Interviewer: The target is the ascorbate-specific PTS system EIIA component from Brachyspira, possibly just one domain of it, and the binder is a nanobody.

Target sequence: MLKELIRNKIDIVDSVDNWEEAIKKGAELLIENKCIEPRYVDNIIKNIKESGPYIVLGDGMAMSHARPEDGVIKNGITLLKIKNGVDFDEKNKIFLLFTLAAENNDNHQELMEEIADLLNESEKIKRIMYDELTDLEIYDIILQ

Starting nanobody: EVQLVESGGGLVQAGGSLRLSCVASGINIKSDLMAWYRQPPGNERDWVATIFVPLINYADSVKGRFTVSRDNAKNTLYLQMNSLEPEDTATYYCWDDDNGIWGQGTLVTVSS

Co-folded model of the target and the binder:
Amino acid sequence: MLKELIRNKIDIVDSVDNWEEAIKKGAELLIENKCIEPRYVDNIIKNIKESGPYIVLGDGMAMSHARPEDGVIKNGITLLKIKNGVDFDEKNKIFLLFTLAAENNDNHQELMEEIADLLNESEKIKRIMYDELTDLEIYDIILQ
Amino acid sequence: EVQLVESGGGLVQAGGSLRLSCVASGINIKSDLMAWYRQPPGNERDWVATIFVPLINYADSVKGRFTVSRDNAKNTLYLQMNSLEPEDTATYYCWDDDNGIWGQGTLVTVSS
């Protein structure tokens, strides 16, 4: 699921102005491909403002998501690499932002399991985060 | 039946410690994105911590005082709370993001 959905869904930028802009930027390809309604992004931002940055995983990574009922049209995932990072709070600077949209709980669980498997491949993550790579090179590493 | 059941809440004096448990049944929480939230009286639910293998992240207000752990053999998520402050008073909820379910909550009251 992950490997097919993330094809042509990897973007690389030098910087973003703030964490809200990072979330919007990370979701652009999902909106363009009609995977989510714009309100899905609004719901993610609202959830963080109200409850805190639940999407921040640590080690320079975050996974932007809300629930299927919050505006998902079809399954989708993106990866935004932010070379200079963006601060989500005083001690959480994010360099890799995944954005996840799942149609239902089963698809959500499947995508989460595949992402967890990827995150446990520490050498792949180090290459993605620290090496000077193109989007296609990052995609090839995820495929391995 | 699929459910999360929190326990371990109670009344404790400031500076004290409590350990909360979240026991899952009907699902396997291995590798799930799990979180602890808390709802202070009369307020909205606040995020406390997230665990997503191999990563754990904490809200600034609890970092260094609270520790999340998971025992996959017991299908249980834990929240160890040390150096408790009156501001930690809340109903604490366990959340399993992969299955989209909340526990019923366990009340923690920290007195001065």

What is the site like?

Designer: Numbering each chain sequentially, without an antibody scheme, the target offers a helix carrying H108, M112, A116 and L119, strand residues M61 and M63, and loops bearing Y54, L57, H65 and R67. All structures and binding outcomes here are computed predictions, not laboratory measurements.

Interviewer: The first step is S31N/D97P. Binder S31, in CDR1, has no stable contact, while D97, in CDR3, hydrogen-bonds to the target's H65, H108 and R67. Does this strengthen predicted binding?

Designer: No, it stays about the same, so the start remains the working design. P97 gives up those bonds and rests against target Y54. N31 meets target M112 and E113, and nearby CDR1 residues gain hydrogen bonds to target H108 and Q109. Gains may offset losses.

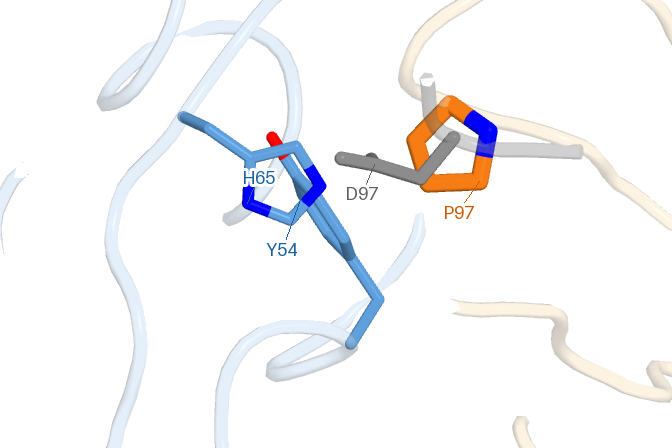
D97P near target Y54 and H65, with the old binder laid onto the new pose, the old side chain gray, the new one orange and target residues blue. Each close-up shows one of several predicted models, with close polar atoms joined by dashes; a bond that most other predictions lack is treated as absent in the text.

Interviewer: What is the predicted outcome of S31Y/D98N? Binder S31 lacks a steady partner, and D98 lies against target Q109 and M112.

Designer: An improvement, and this becomes the working design. Y31 lies on target E113 and A116, while N98 touches H108 and bonds through its backbone to R67. The ring probably covers helix surface that serine cannot reach, but either replacement could be responsible.

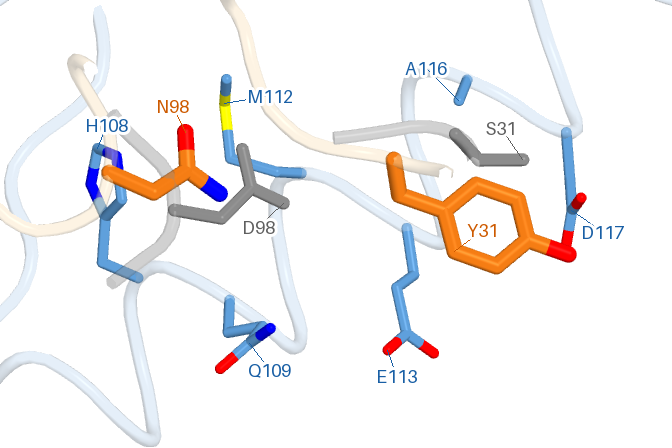
S31Y/D98N with target H108, Q109, M112, E113, A116 and D117.

Interviewer: In CDR2, L55 sits against target L57, D59 and M61, and I56 only grazes L57. Is the L55G/I56L variant predicted to bind more tightly than the working design?

Designer: No, more weakly, so it is dropped. G55 hardly reaches target L57, L56 stays peripheral, and binder P54 loses target N120. Removing leucine's hydrophobic bulk is the likeliest cost, though it is not isolated.

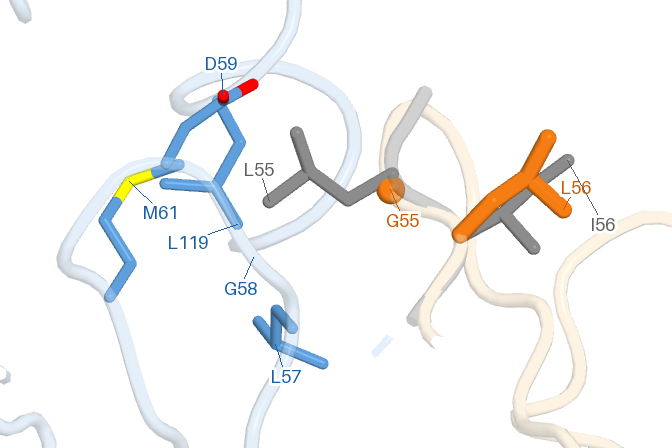
L55G/I56L with target L57, G58, D59, M61 and L119.

Interviewer: Binder V53 just brushes target A116 and N120, and P54 rests on L119 and N120. Is V53A/P54N a poorer binder in the prediction?

Designer: No, a better one, and both replacements are kept. A53 settles against target A116, and N54 makes a backbone hydrogen bond with N120. Trimming valine and releasing proline's constraint may let the loop seat better on the helix.

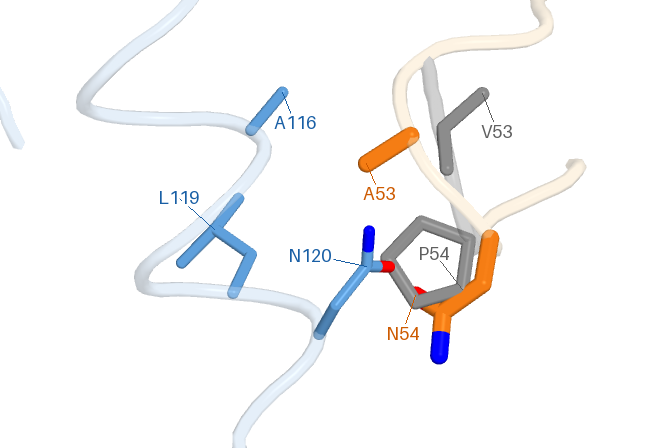
V53A/P54N with target A116, L119 and N120.

Interviewer: Binder F52 nestles among target L57, M63, M112, I115, A116 and L119, and D97 hydrogen-bonds to H65. Does F52I/D97F strengthen modelled binding?

Designer: No, it gets far weaker, and the working design stands. I52 reaches only target L57 and L119. F97 touches H65, L100 and A102, but its ring cannot supply the hydrogen bond. An underfilled pocket and a lost polar contact could both contribute.

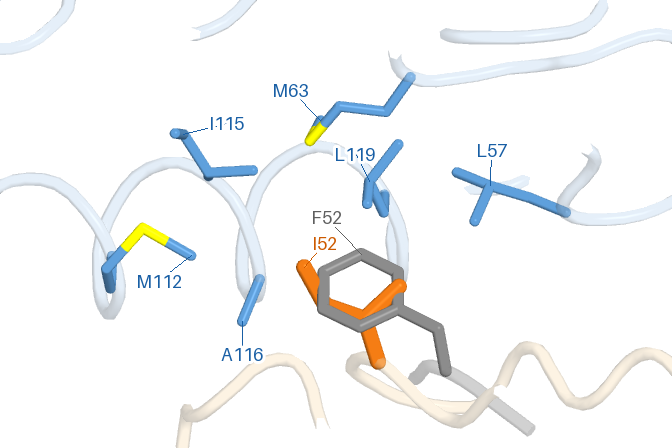
F52I with target L57, M63, M112, I115, A116 and L119.

Interviewer: Binder L55 contacts target L57, D59, M61 and L119. What is the expected outcome of L55W?

Designer: A reduction, so leucine stays. W55 keeps much of that contact, reaches target N120 and hydrogen-bonds to D59, but binder A53 comes away from target A116. Perhaps the large ring displaces the loop. Extra contacts need not mean a better fit.

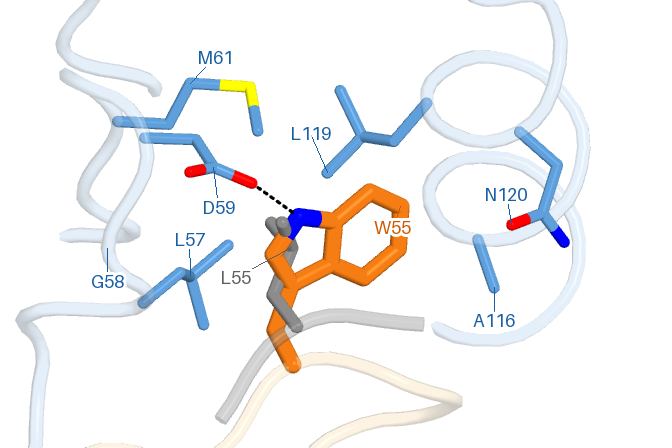
L55W with target L57, D59, M61, A116, L119 and N120.

Interviewer: G100, in CDR3, scarcely meets target R67. Does G100D bind more tightly in the model?

Designer: Yes, and it joins the working design. D100 now lies against target R67. A negative side chain beside a positive one plausibly helps, although no salt bridge appears in this structure.

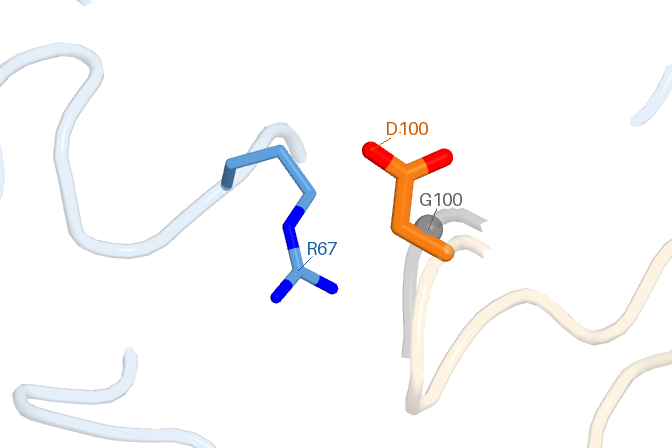
G100D with target R67.

Interviewer: Binder D97 hydrogen-bonds to target H65 and H108, and through its backbone to R67. Is D97Q predicted to be a poorer binder?

Designer: Yes, poorer, and it is set aside. Q97 keeps the H65 bond but loses the others, and binder L33 leaves target M112. The short, charged aspartate seems to span the histidines better than longer, neutral glutamine.

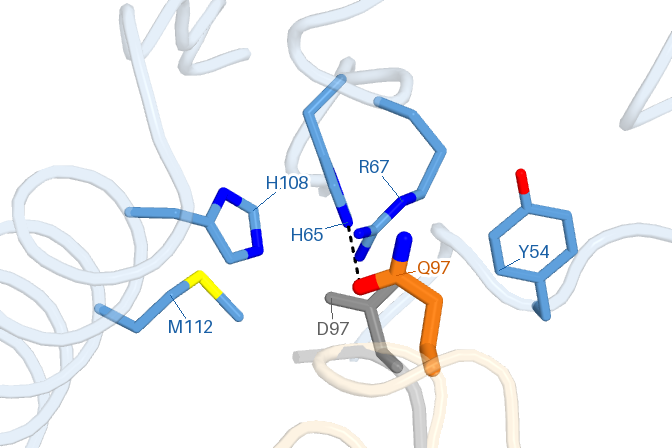
D97Q with target Y54, H65, R67, H108 and M112.

Interviewer: With binder F52 in its hydrophobic pocket and D97 bonded to the target histidines, does F52V/D97Y strengthen computed binding?

Designer: No, it weakens it greatly, and neither is kept. V52 touches only target M112. Y97 spreads across Y54, H65, A66 and R67, bonding to backbone instead of the histidines. Even a new salt bridge from binder D100 to target R67 does not compensate, probably because so much pocket contact is gone.

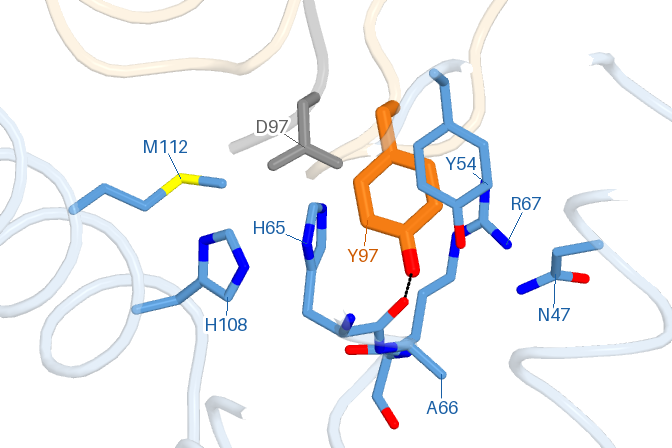
D97Y with target Y54, H65, A66, R67 and H108.

Interviewer: Binder A53 touches target A116, and N54 has its backbone bond with N120. What does the prediction give for A53Y/N54L?

Designer: No meaningful shift, so the working design is unchanged. Y53 covers target A116 and N120, while L54 loses the bond and only skims N120. These may cancel out, and smallness at 53 is apparently no requirement.

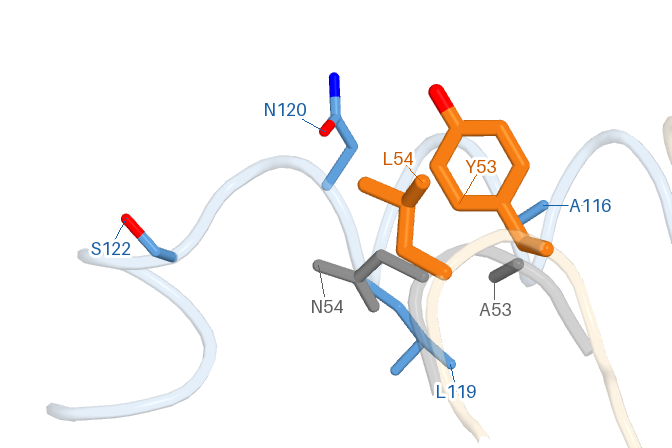
A53Y/N54L with target A116, L119, N120 and S122.

Interviewer: Binder N98 leans on target H108, and D100 on R67. Is N98H/D100W expected to bind more tightly?

Designer: No, binding is weaker, and the pair is discarded. H98 contacts target N105 and hydrogen-bonds to Q109 and R67, while W100 meets N47, Y54 and R67. Binder D97 loses its backbone bond to R67. That, or removing the negative charge at 100, may explain the decline.

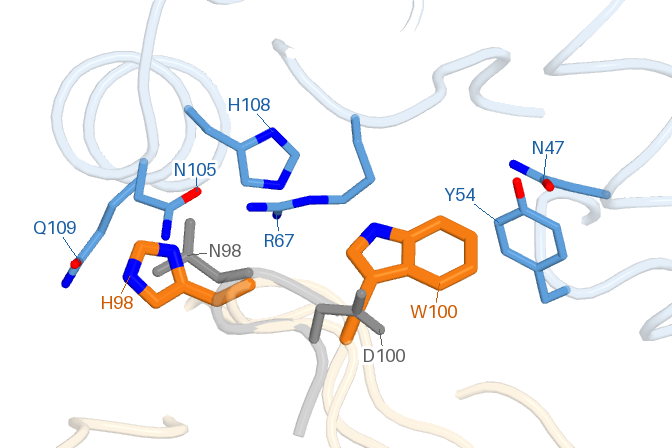
N98H/D100W with target N47, Y54, R67, N105, H108 and Q109.

Interviewer: Binder F52 sits between the target helix, L57 and M63. Is F52R a poorer binder, as modelled?

Designer: Yes, far poorer, so phenylalanine stays. The variant has no reliably predicted placement, leaving no new contacts to describe. Burying a charge among hydrophobic side chains is presumably too costly.

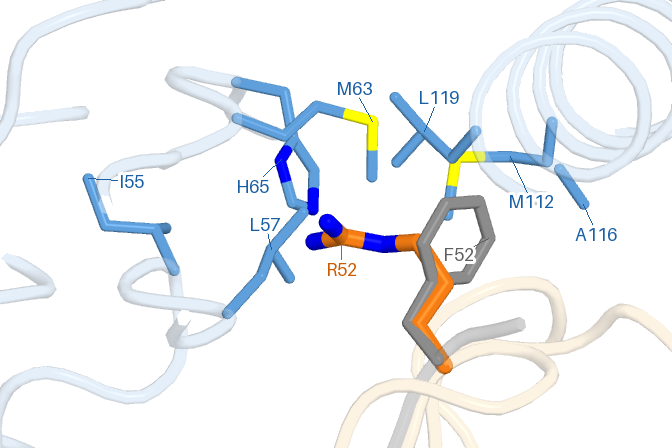
F52R laid onto the earlier design's pose, with target L57, M63, M112, A116 and L119.

Interviewer: Binder N57, in CDR2, touches target V56 and L57 and hydrogen-bonds to the V56 backbone. Does N57Y strengthen predicted binding?

Designer: No, it is about level, and N57 is retained. Y57 contacts target V56, G58 and N92 and bonds to D89. However, the V56 bond goes, and binder W47 and T50 lose their contact and bond with target Y54. It looks like an even trade.

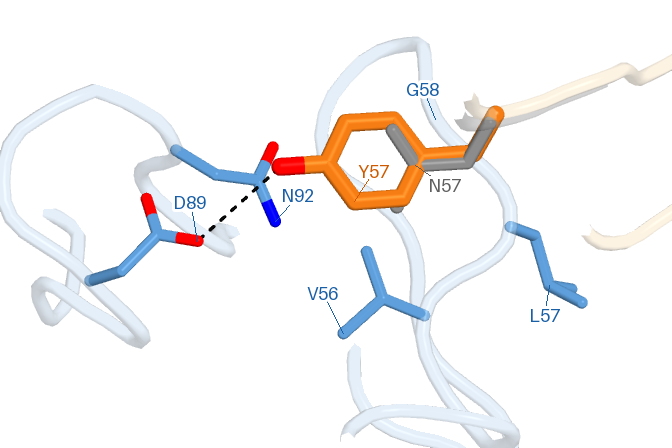
N57Y with target V56, L57, G58, D89 and N92.

Interviewer: Binder N98 rests against target H108. What is the computed outcome of N98S?

Designer: No real change, so asparagine remains. S98 touches target Q109 and makes a backbone bond to R67. Either small polar side chain seems adequate here.

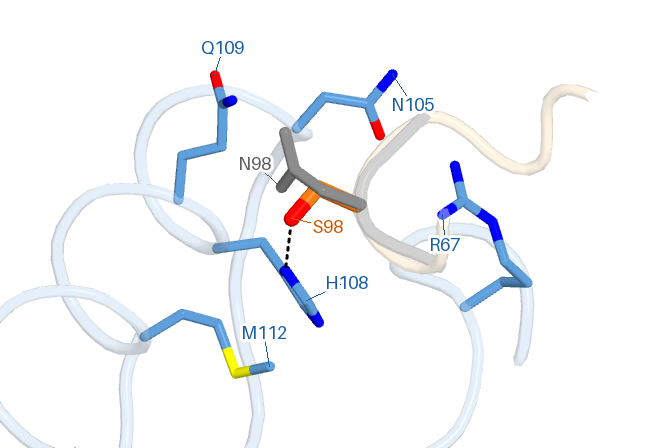
N98S with target R67, N105, H108, Q109 and M112.

Interviewer: Binder D97 bonds to target H65, H108 and R67, with N98 beside H108. Does D97H/N98H bind more tightly in the prediction?

Designer: No, far more weakly, and it is not adopted. H97 keeps bonds to target H65 and R67, H98 bonds to R67, N104 and H108, and binder L33 loses target M112. The plentiful contacts do not explain so large a drop, though losing aspartate's charge might contribute.

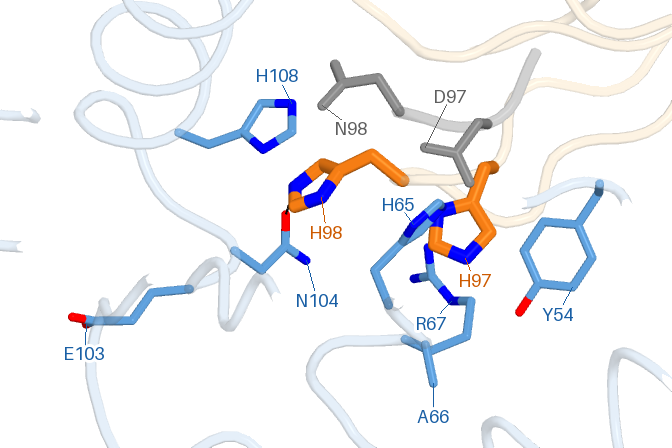
D97H/N98H with target Y54, H65, A66, R67, N104 and H108.

Interviewer: Which design is best overall?

Designer: The one carrying S31Y/V53A/P54N/D98N/G100D. It is predicted to bind far better than the start, with a confidently modelled interface.

Final nanobody: EVQLVESGGGLVQAGGSLRLSCVASGINIKYDLMAWYRQPPGNERDWVATIFANLINYADSVKGRFTVSRDNAKNTLYLQMNSLEPEDTATYYCWDDNNDIWGQGTLVTVSS

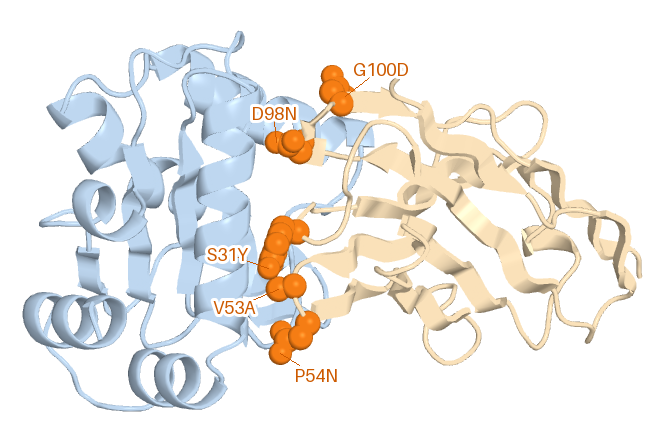
The whole final complex, with the target pale blue, the binder pale orange and side chains that differ from the start as orange spheres.

Interviewer: So what does this target want from a binder?

Designer: The predictions favor phenylalanine at binder position 52, filling the pocket around target L57, M63 and M112, with a medium-sized leucine at 55 beside it. They favor aspartate at 97 for target H65 and H108, and another at 100 next to R67. Framework residues Y37, W47 and T50 hold the target loop from S51 to Y54, though none was varied.

Tyrosine at 31, alanine at 53 and asparagine at 54 and 98 are favored too, but they arrived in pairs, and positions 53, 54, 57 and 98 accept alternatives.

The predictions argue against charge at 52, tryptophan at 55 and glutamine at 97. Combinations that shrink 52 or 55, or put aromatic rings at 97 or 100, also fare worse, even when they add contacts.